Target, a sliding clamp: MQLNVKTINVLKNFSTINPSIVLKPGNVVTTISPNKTIMAKATIPDEFGGLYGIYALNRFISALSLFENPSIDFGKESARISSENRSVVYHYSDPSVIMVPPDREIKLPTVDVEFKLTERNLQMVMKALGVLSLPEIAVVGDGETVSLQAIDSKAGSADTYSIEVGHTDKAFRAIFRAENMKMMGGDYTVKLSSKGISQFIGQEAEYWIAIEATSTW

Starting binder, a 63-residue minibinder: MLRELLEEYFDSLEENFDEAYDFFKKNGLLSNFFQAIVEANDFDAEDVVKFGKDIIEELEERQ

Structure prediction before any mutation:
């Protein structure tokens, strides 16, 4: 089979969440961070025929990049990646040594806030995090607007960045660690639960991300 | 031997949701994220133990 570029991009993104992945029969890929702060799910245009433990996901992706448009033959114990007269063999790991998400649909216990986040606004706040070396993003409701802020909640005085992204009649402050903001580029519907979990629903993938206990509702 | 005792204990926790949940809570292993997932998704004792063992394993690898 030849993997669609969308599938490769999903695997690249998921490799930033967990260095390993288990590929399952079908067209859905999932992952979970080892410290259990992010889960991700994507429906891809390719369909896998079996269960494959990919312990070194970056190495697998790098092997694909040796070729412009490789064919992959998923065998029983290894995948053969080839183009013309060239090939690479990648050996699977036992899936049981790879941390995987729960095998079920993940529901939020509550949905206290919902708003839409454009790719542009997400990119702008993520850039501000880098430029200002800030460790956190906050989603803040002041009773009229929802804003997305780059902050440092541990500093008594710090530079901040803020952008208005929507409307709310609620007052709240949902704090995320910047290191957990691993979602792909794109537009998202964002759902926040005061129980400490969020969901970012995009066209390419969806993510569940931990909300910090220092949040106020 | 110690490893075998821990595995036997974890096996026993898989039969009692309240004991499993309380074990991870008392040991500071129940983040709000974990609690939210358990609360909304009909986890049983086996699910709680599996999820908690993964967290313990991650913490051990950091040391």

The site combines target strand residues, including M39, I197, W208 and A210, with loops carrying P34 to T37, M99 to P109, and K195. Binder helix 3 lies against the strands, the following binder loop runs past target R104 and K107, and binder helix 4 rests on target P34 to K36. All structures and binding outcomes here are computed, and none has been tested by experiment. Each design is built on and compared with the best so far, called the working design.

Design 1 carries N32W, and predicted binding moves downward. Binder N32, in helix 3, only grazes target K195, G196 and A213. With tryptophan there, the binder cannot be placed reliably, possibly because the indole is too large for a position so near the target backbone. The starting binder remains the working design.

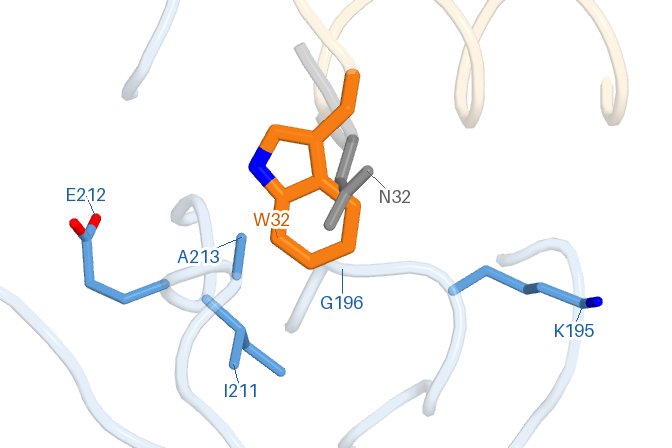
N32W beside target K195, G196 and A213, with the old side chain gray, the new one orange and target residues blue, as in all close-ups. Each close-up shows one of several predicted models, with close polar atoms joined by dashes; the text follows the consensus of the predictions, so the two can differ.

Design 2 combines F33M, F51M and E58Y, and modelled binding improves. In helix 3, binder M33 keeps the phenylalanine's contacts with target T37, I197, I209 and A210 but gives up K36, M39 and W208. In helix 4, binder M51 only brushes target K36 and P102, where F51 lay against I32 and K36. Binder Y58 meets target P34 and N35 as the glutamate did, and its ring may suit the proline better. Binder F34 now reaches target I32, K36 and M39, while binder A36 loses target I197 and binder N41 loses target I106. No single mutation can be credited, and all three enter the working design.

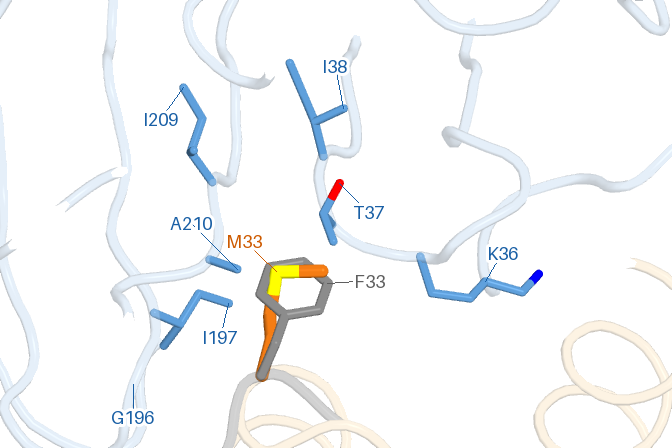
F33M among target T37, I197, I209 and A210.

With M33E, D54V and Y58F, design 3 is predicted to bind far more weakly and has no dependable pose. M33E puts a charge into the largely nonpolar patch around target I197 and A210, D54V removes the helix 4 carboxylate that pairs with target K36, and Y58F removes a hydroxyl near target P34 and N35. Any of these could contribute, and none is kept.

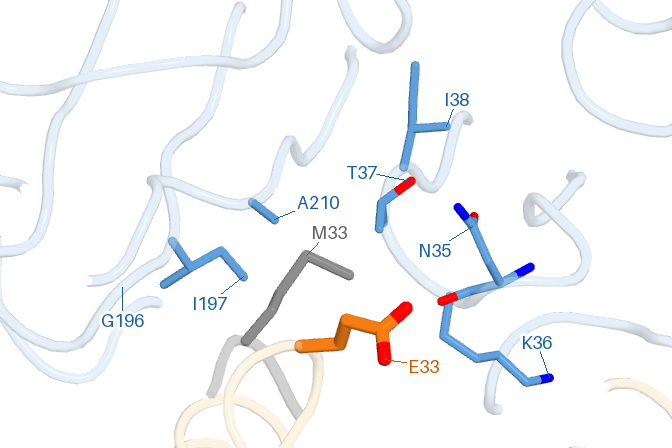
M33E, overlaid on the earlier design's pose, near target T37, I197 and A210.

In design 4, F43I and Y58F greatly weaken the computed association with the target. Binder loop residue F43 spans target P102, R104 and I106, whereas the shorter isoleucine misses I106. Binder F58 has no lasting target contact, which suggests that the tyrosine hydroxyl helps seat the ring at target P34 and N35. Binder F34 also loses target M39, although binder M33 gains target I38 and binder M51 settles against target K36. The two effects cannot be separated, and both mutations are dropped.

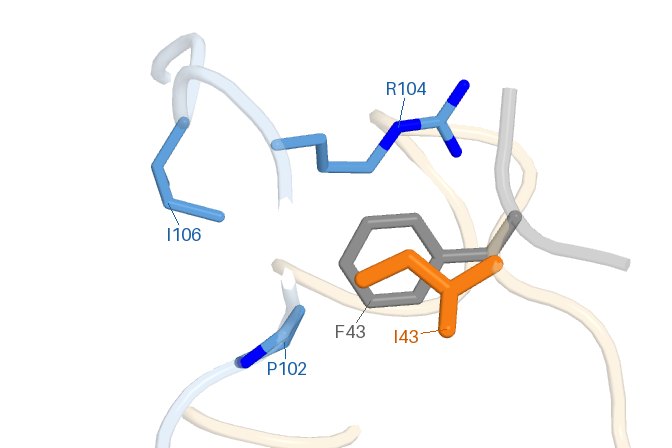
F43I beside target P102, R104 and I106.

The model suggests that F34Y, in design 5, hinders recognition of the target. The helix 3 ring still touches target I32 and K36 but leaves M39, and binder F43 loses target I106. A new hydrogen bond from binder S31 to the target K36 backbone and wider contacts for binder M33 do not appear to compensate. The hydroxyl may be poorly accommodated in these nonpolar surroundings, and F34 stays.

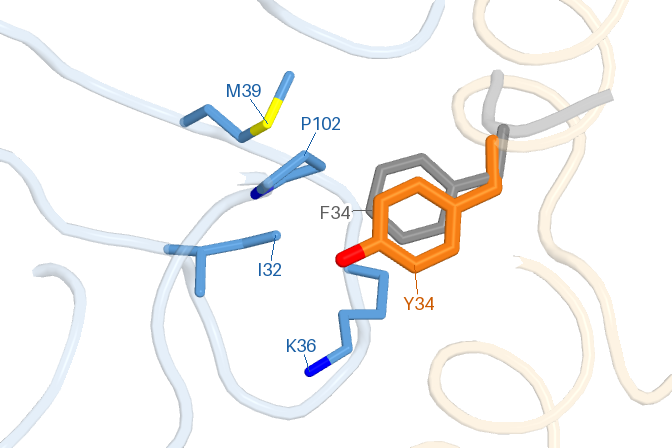
F34Y with target I32, K36, M39 and P102.

Design 6 introduces I37M and K50Q, and predicted binding moves upward. Binder M37, in helix 3, contacts target I106 and I197 just as the isoleucine did, while binder Q50, in helix 4, loses the lysine's faint contact with target V100. Elsewhere, binder S31 hydrogen-bonds to the target K36 backbone, binder M33 reaches target I38 and binder A36 regains target I197, but binder F34 loses its contacts. A flexible methionine may let the helix settle differently, though neither mutation is tested alone. Both join the working design.

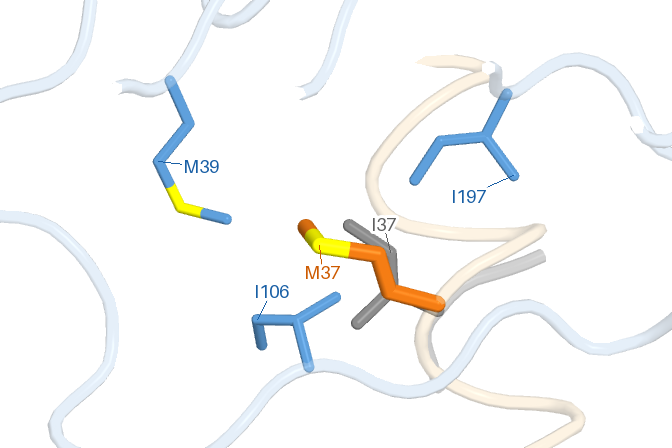
I37M among target M39, I106 and I197.

With D42A and D54E in design 7, modelled binding worsens sharply, and the binder's position becomes uncertain. Binder loop residue D42 hydrogen-bonds to target R104 through its backbone, which alanine could in principle also do. Binder D54 lies against target K36 and M99 and forms a salt bridge with the lysine, and glutamate keeps the charge but lengthens the side chain. This design cannot apportion the loss, and it is set aside.

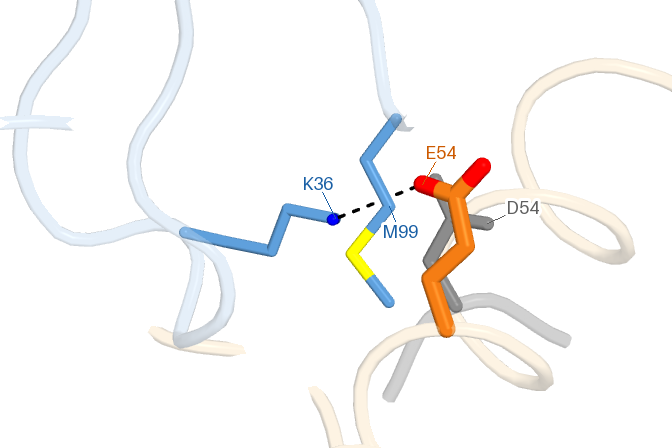
D54E next to target K36 and M99.

With D54E alone, design 8 also comes out far weaker in the prediction, so this mutation could account for the previous result. Binder E54 nevertheless retains the salt bridge to target K36 and the contact with M99. The differences lie in helix 3, where binder E39 loses its salt bridge to target K195 and binder A40 loses target K107, while binder A36 gains target P109 and binder M37 gains target M39. The extra methylene may shift the whole binder, but the local contacts do not explain so large a drop. D54 is retained.

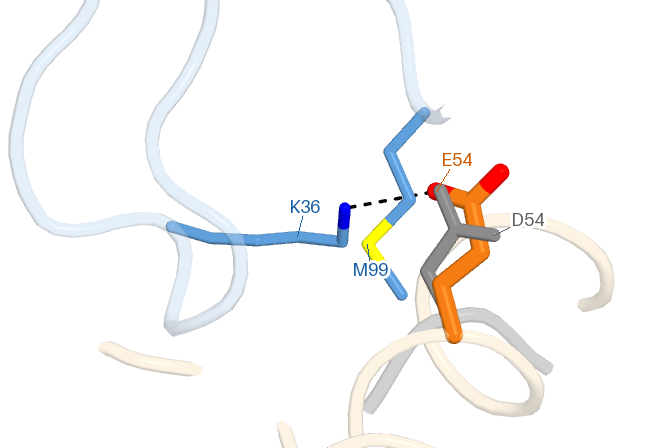
D54E as a single mutation, with target K36 and M99.

In design 9, A40T and D42Q strongly weaken the predicted association, leaving no well-defined complex. Binder A40, at the end of helix 3, sits against target K107 and P109, where a branched threonine may not fit. D42Q removes a negative charge from the loop that passes target R104. Either could be responsible, and neither is carried forward.

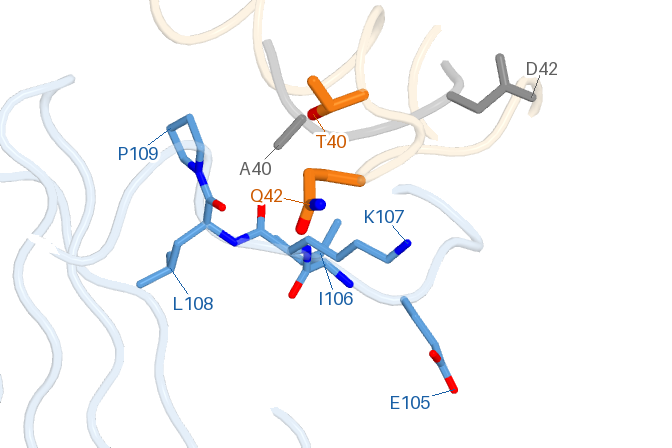
A40T and D42Q, overlaid on the earlier design's pose, along target E105 to P109.

The model suggests that A40L, in design 10, severely hinders recognition, and it finds no reliable placement for the binder. Leucine is nonpolar like alanine, so size is the likelier problem. The space against target K107 and P109 appears to admit little more than a methyl group, which would also fit the threonine result. A40 stays.

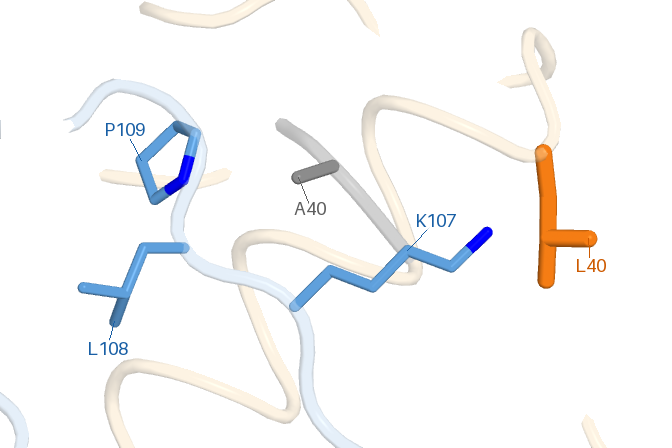
A40L, overlaid on the earlier design's pose, against target K107, L108 and P109.

Design 11 combines M33L, M37I and F43Y, and computed binding moves steeply downward, with the pose unresolved. Binder M33 contacts target T37, I38, I197 and W208 to A210, and binder M37 bridges target I106 and I197. Branched replacements may adapt less readily to these surfaces, and F43Y adds a polar group near target P102, R104 and I106. Isoleucine served at binder position 37 in earlier designs, so it is unlikely to explain the whole loss. All three mutations are discarded.

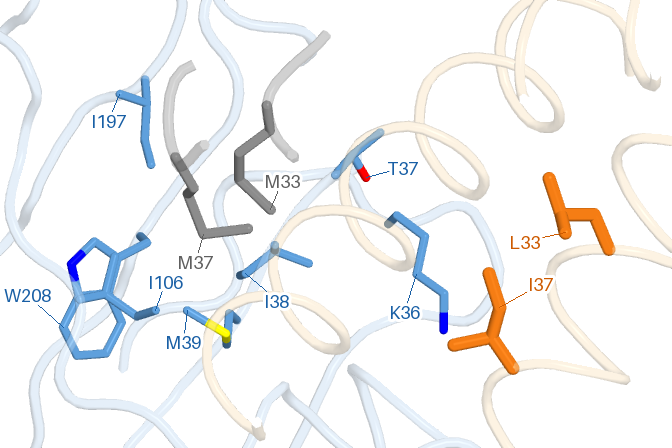
M33L and M37I, overlaid on the earlier design's pose, near target T37, M39, I106, I197 and W208.

Predicted binding with D42Y, in design 12, worsens greatly, and no trustworthy pose emerges. Because binder D42 bonds to target R104 through its backbone, that contact does not explain the result. The aspartate may shape the binder loop or complement the nearby positive charges of target R104 and K107, roles that alanine and glutamine would also fill poorly. D42 is kept.

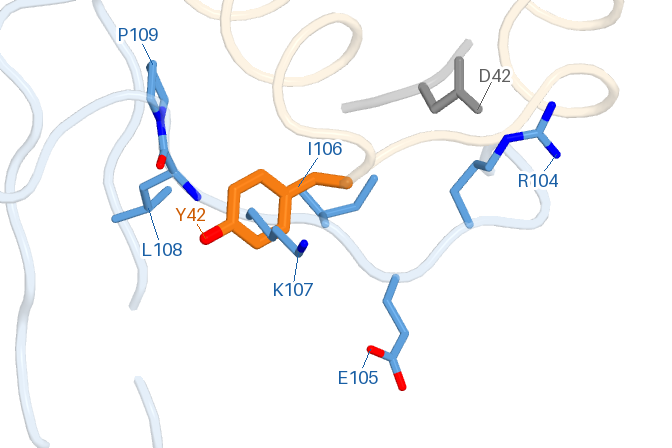
D42Y, overlaid on the earlier design's pose, beside target R104 to P109.

With N32H, design 13 is predicted to bind more strongly. Binder N32 makes only glancing contact with target K195 and A213, whereas H32 rests on target G196. Glycine leaves the target backbone exposed, and a compact imidazole may lie against it where the larger tryptophan of design 1 could not. N32H becomes part of the working design.

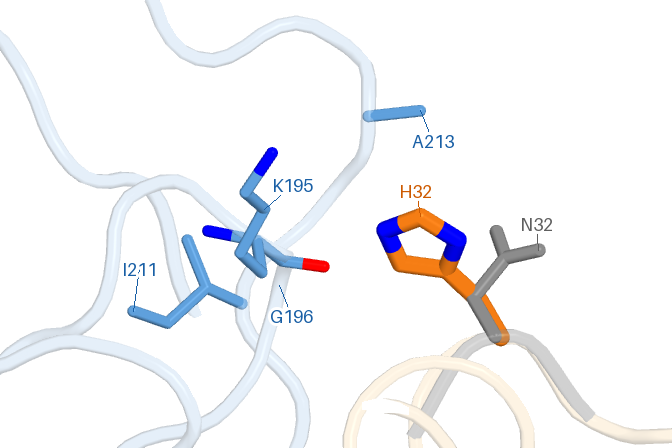
N32H near target K195, G196, I211 and A213.

In design 14, M37L and E39Q markedly weaken the modelled association, and the binder has no credible pose. Binder M37 now reaches target M39 as well as I106 and I197, a span that the shorter leucine may not cover. E39Q removes the charge behind the helix 3 salt bridge to target K195. The loss cannot be assigned to either mutation, and both are dropped.

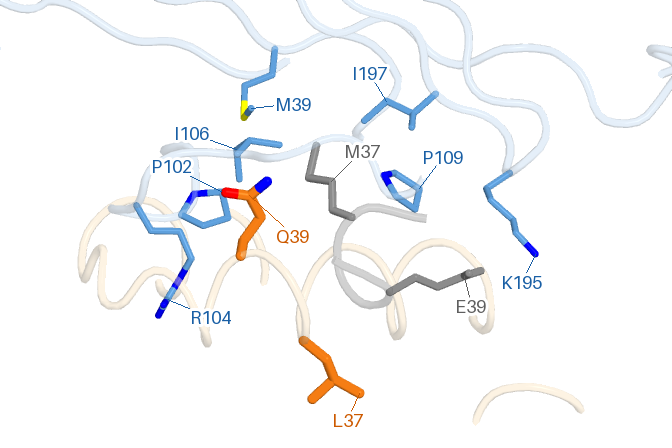
M37L and E39Q, overlaid on the earlier design's pose, with target M39, I106, K195 and I197.

The model suggests that A36M, in design 15, hinders recognition. Binder A36 nestles against target K195, G196 and I197, but methionine touches only K195, and binder E39 loses its packing against that lysine. The longer side chain probably holds helix 3 away from the surface. Binder D44 gains a salt bridge to target R104 and binder M51 reaches target P102, evidently without offsetting the loss. A36 stays.

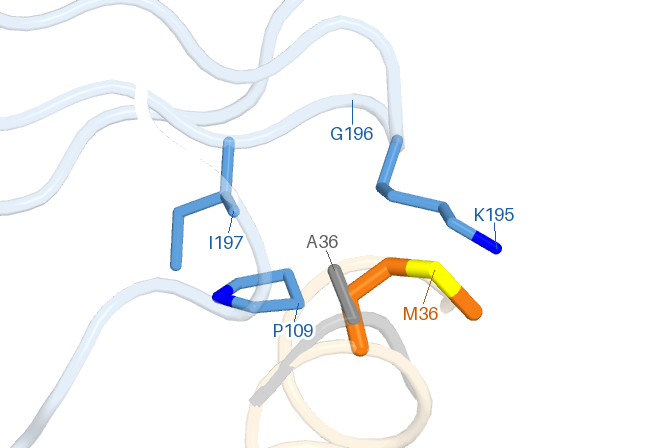
A36M beside target P109, K195, G196 and I197.

Design 16 carries D54A, and predicted binding falls far, with no dependable placement of the binder. Alanine cannot form the salt bridge to target K36 and offers less surface to target M99. Together with D54E, this suggests that the position needs both the charge and the short reach of aspartate. The mutation is not kept.

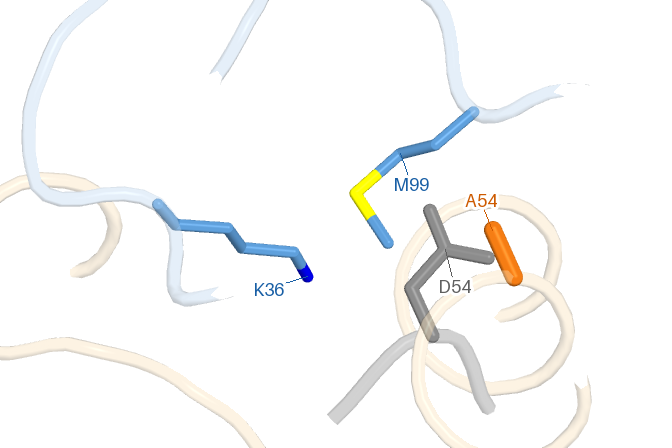
D54A next to target K36 and M99.

The best overall is design 13, which carries N32H, F33M, I37M, K50Q, F51M and E58Y. It is predicted to bind far better than the starting binder, and its interface is modelled with confidence.

Final sequence: MLRELLEEYFDSLEENFDEAYDFFKKNGLLSHMFQAMVEANDFDAEDVVQMGKDIIEYLEERQ

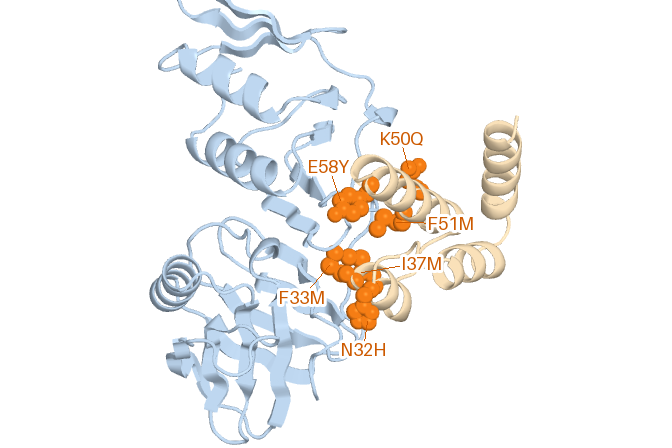
The final complex, with the target pale blue, the binder pale orange and side chains that differ from the start shown as orange spheres.

The predictions favor a binder whose helix 3 lies close against the target around I197. Flexible nonpolar side chains at binder positions 33 and 37 cover that patch, although the evidence for methionine comes only from combined mutations. Alanine suits binder positions 36 and 40, and histidine at binder position 32 suits target G196. In the binder loop, N41 and D42 hydrogen-bond to target K107 and R104, and F43 covers target P102 and I106. In helix 4, binder Y58 rests on target P34 and N35. Acidic binder residues meet the surrounding positive charges: E39 pairs with target K195, D47 with target R104, and D54 with target K36. The predictions disfavor bulk at binder positions 36 and 40, tryptophan at 32, tyrosine at 34 or 42, and every tested replacement of D54, even glutamate.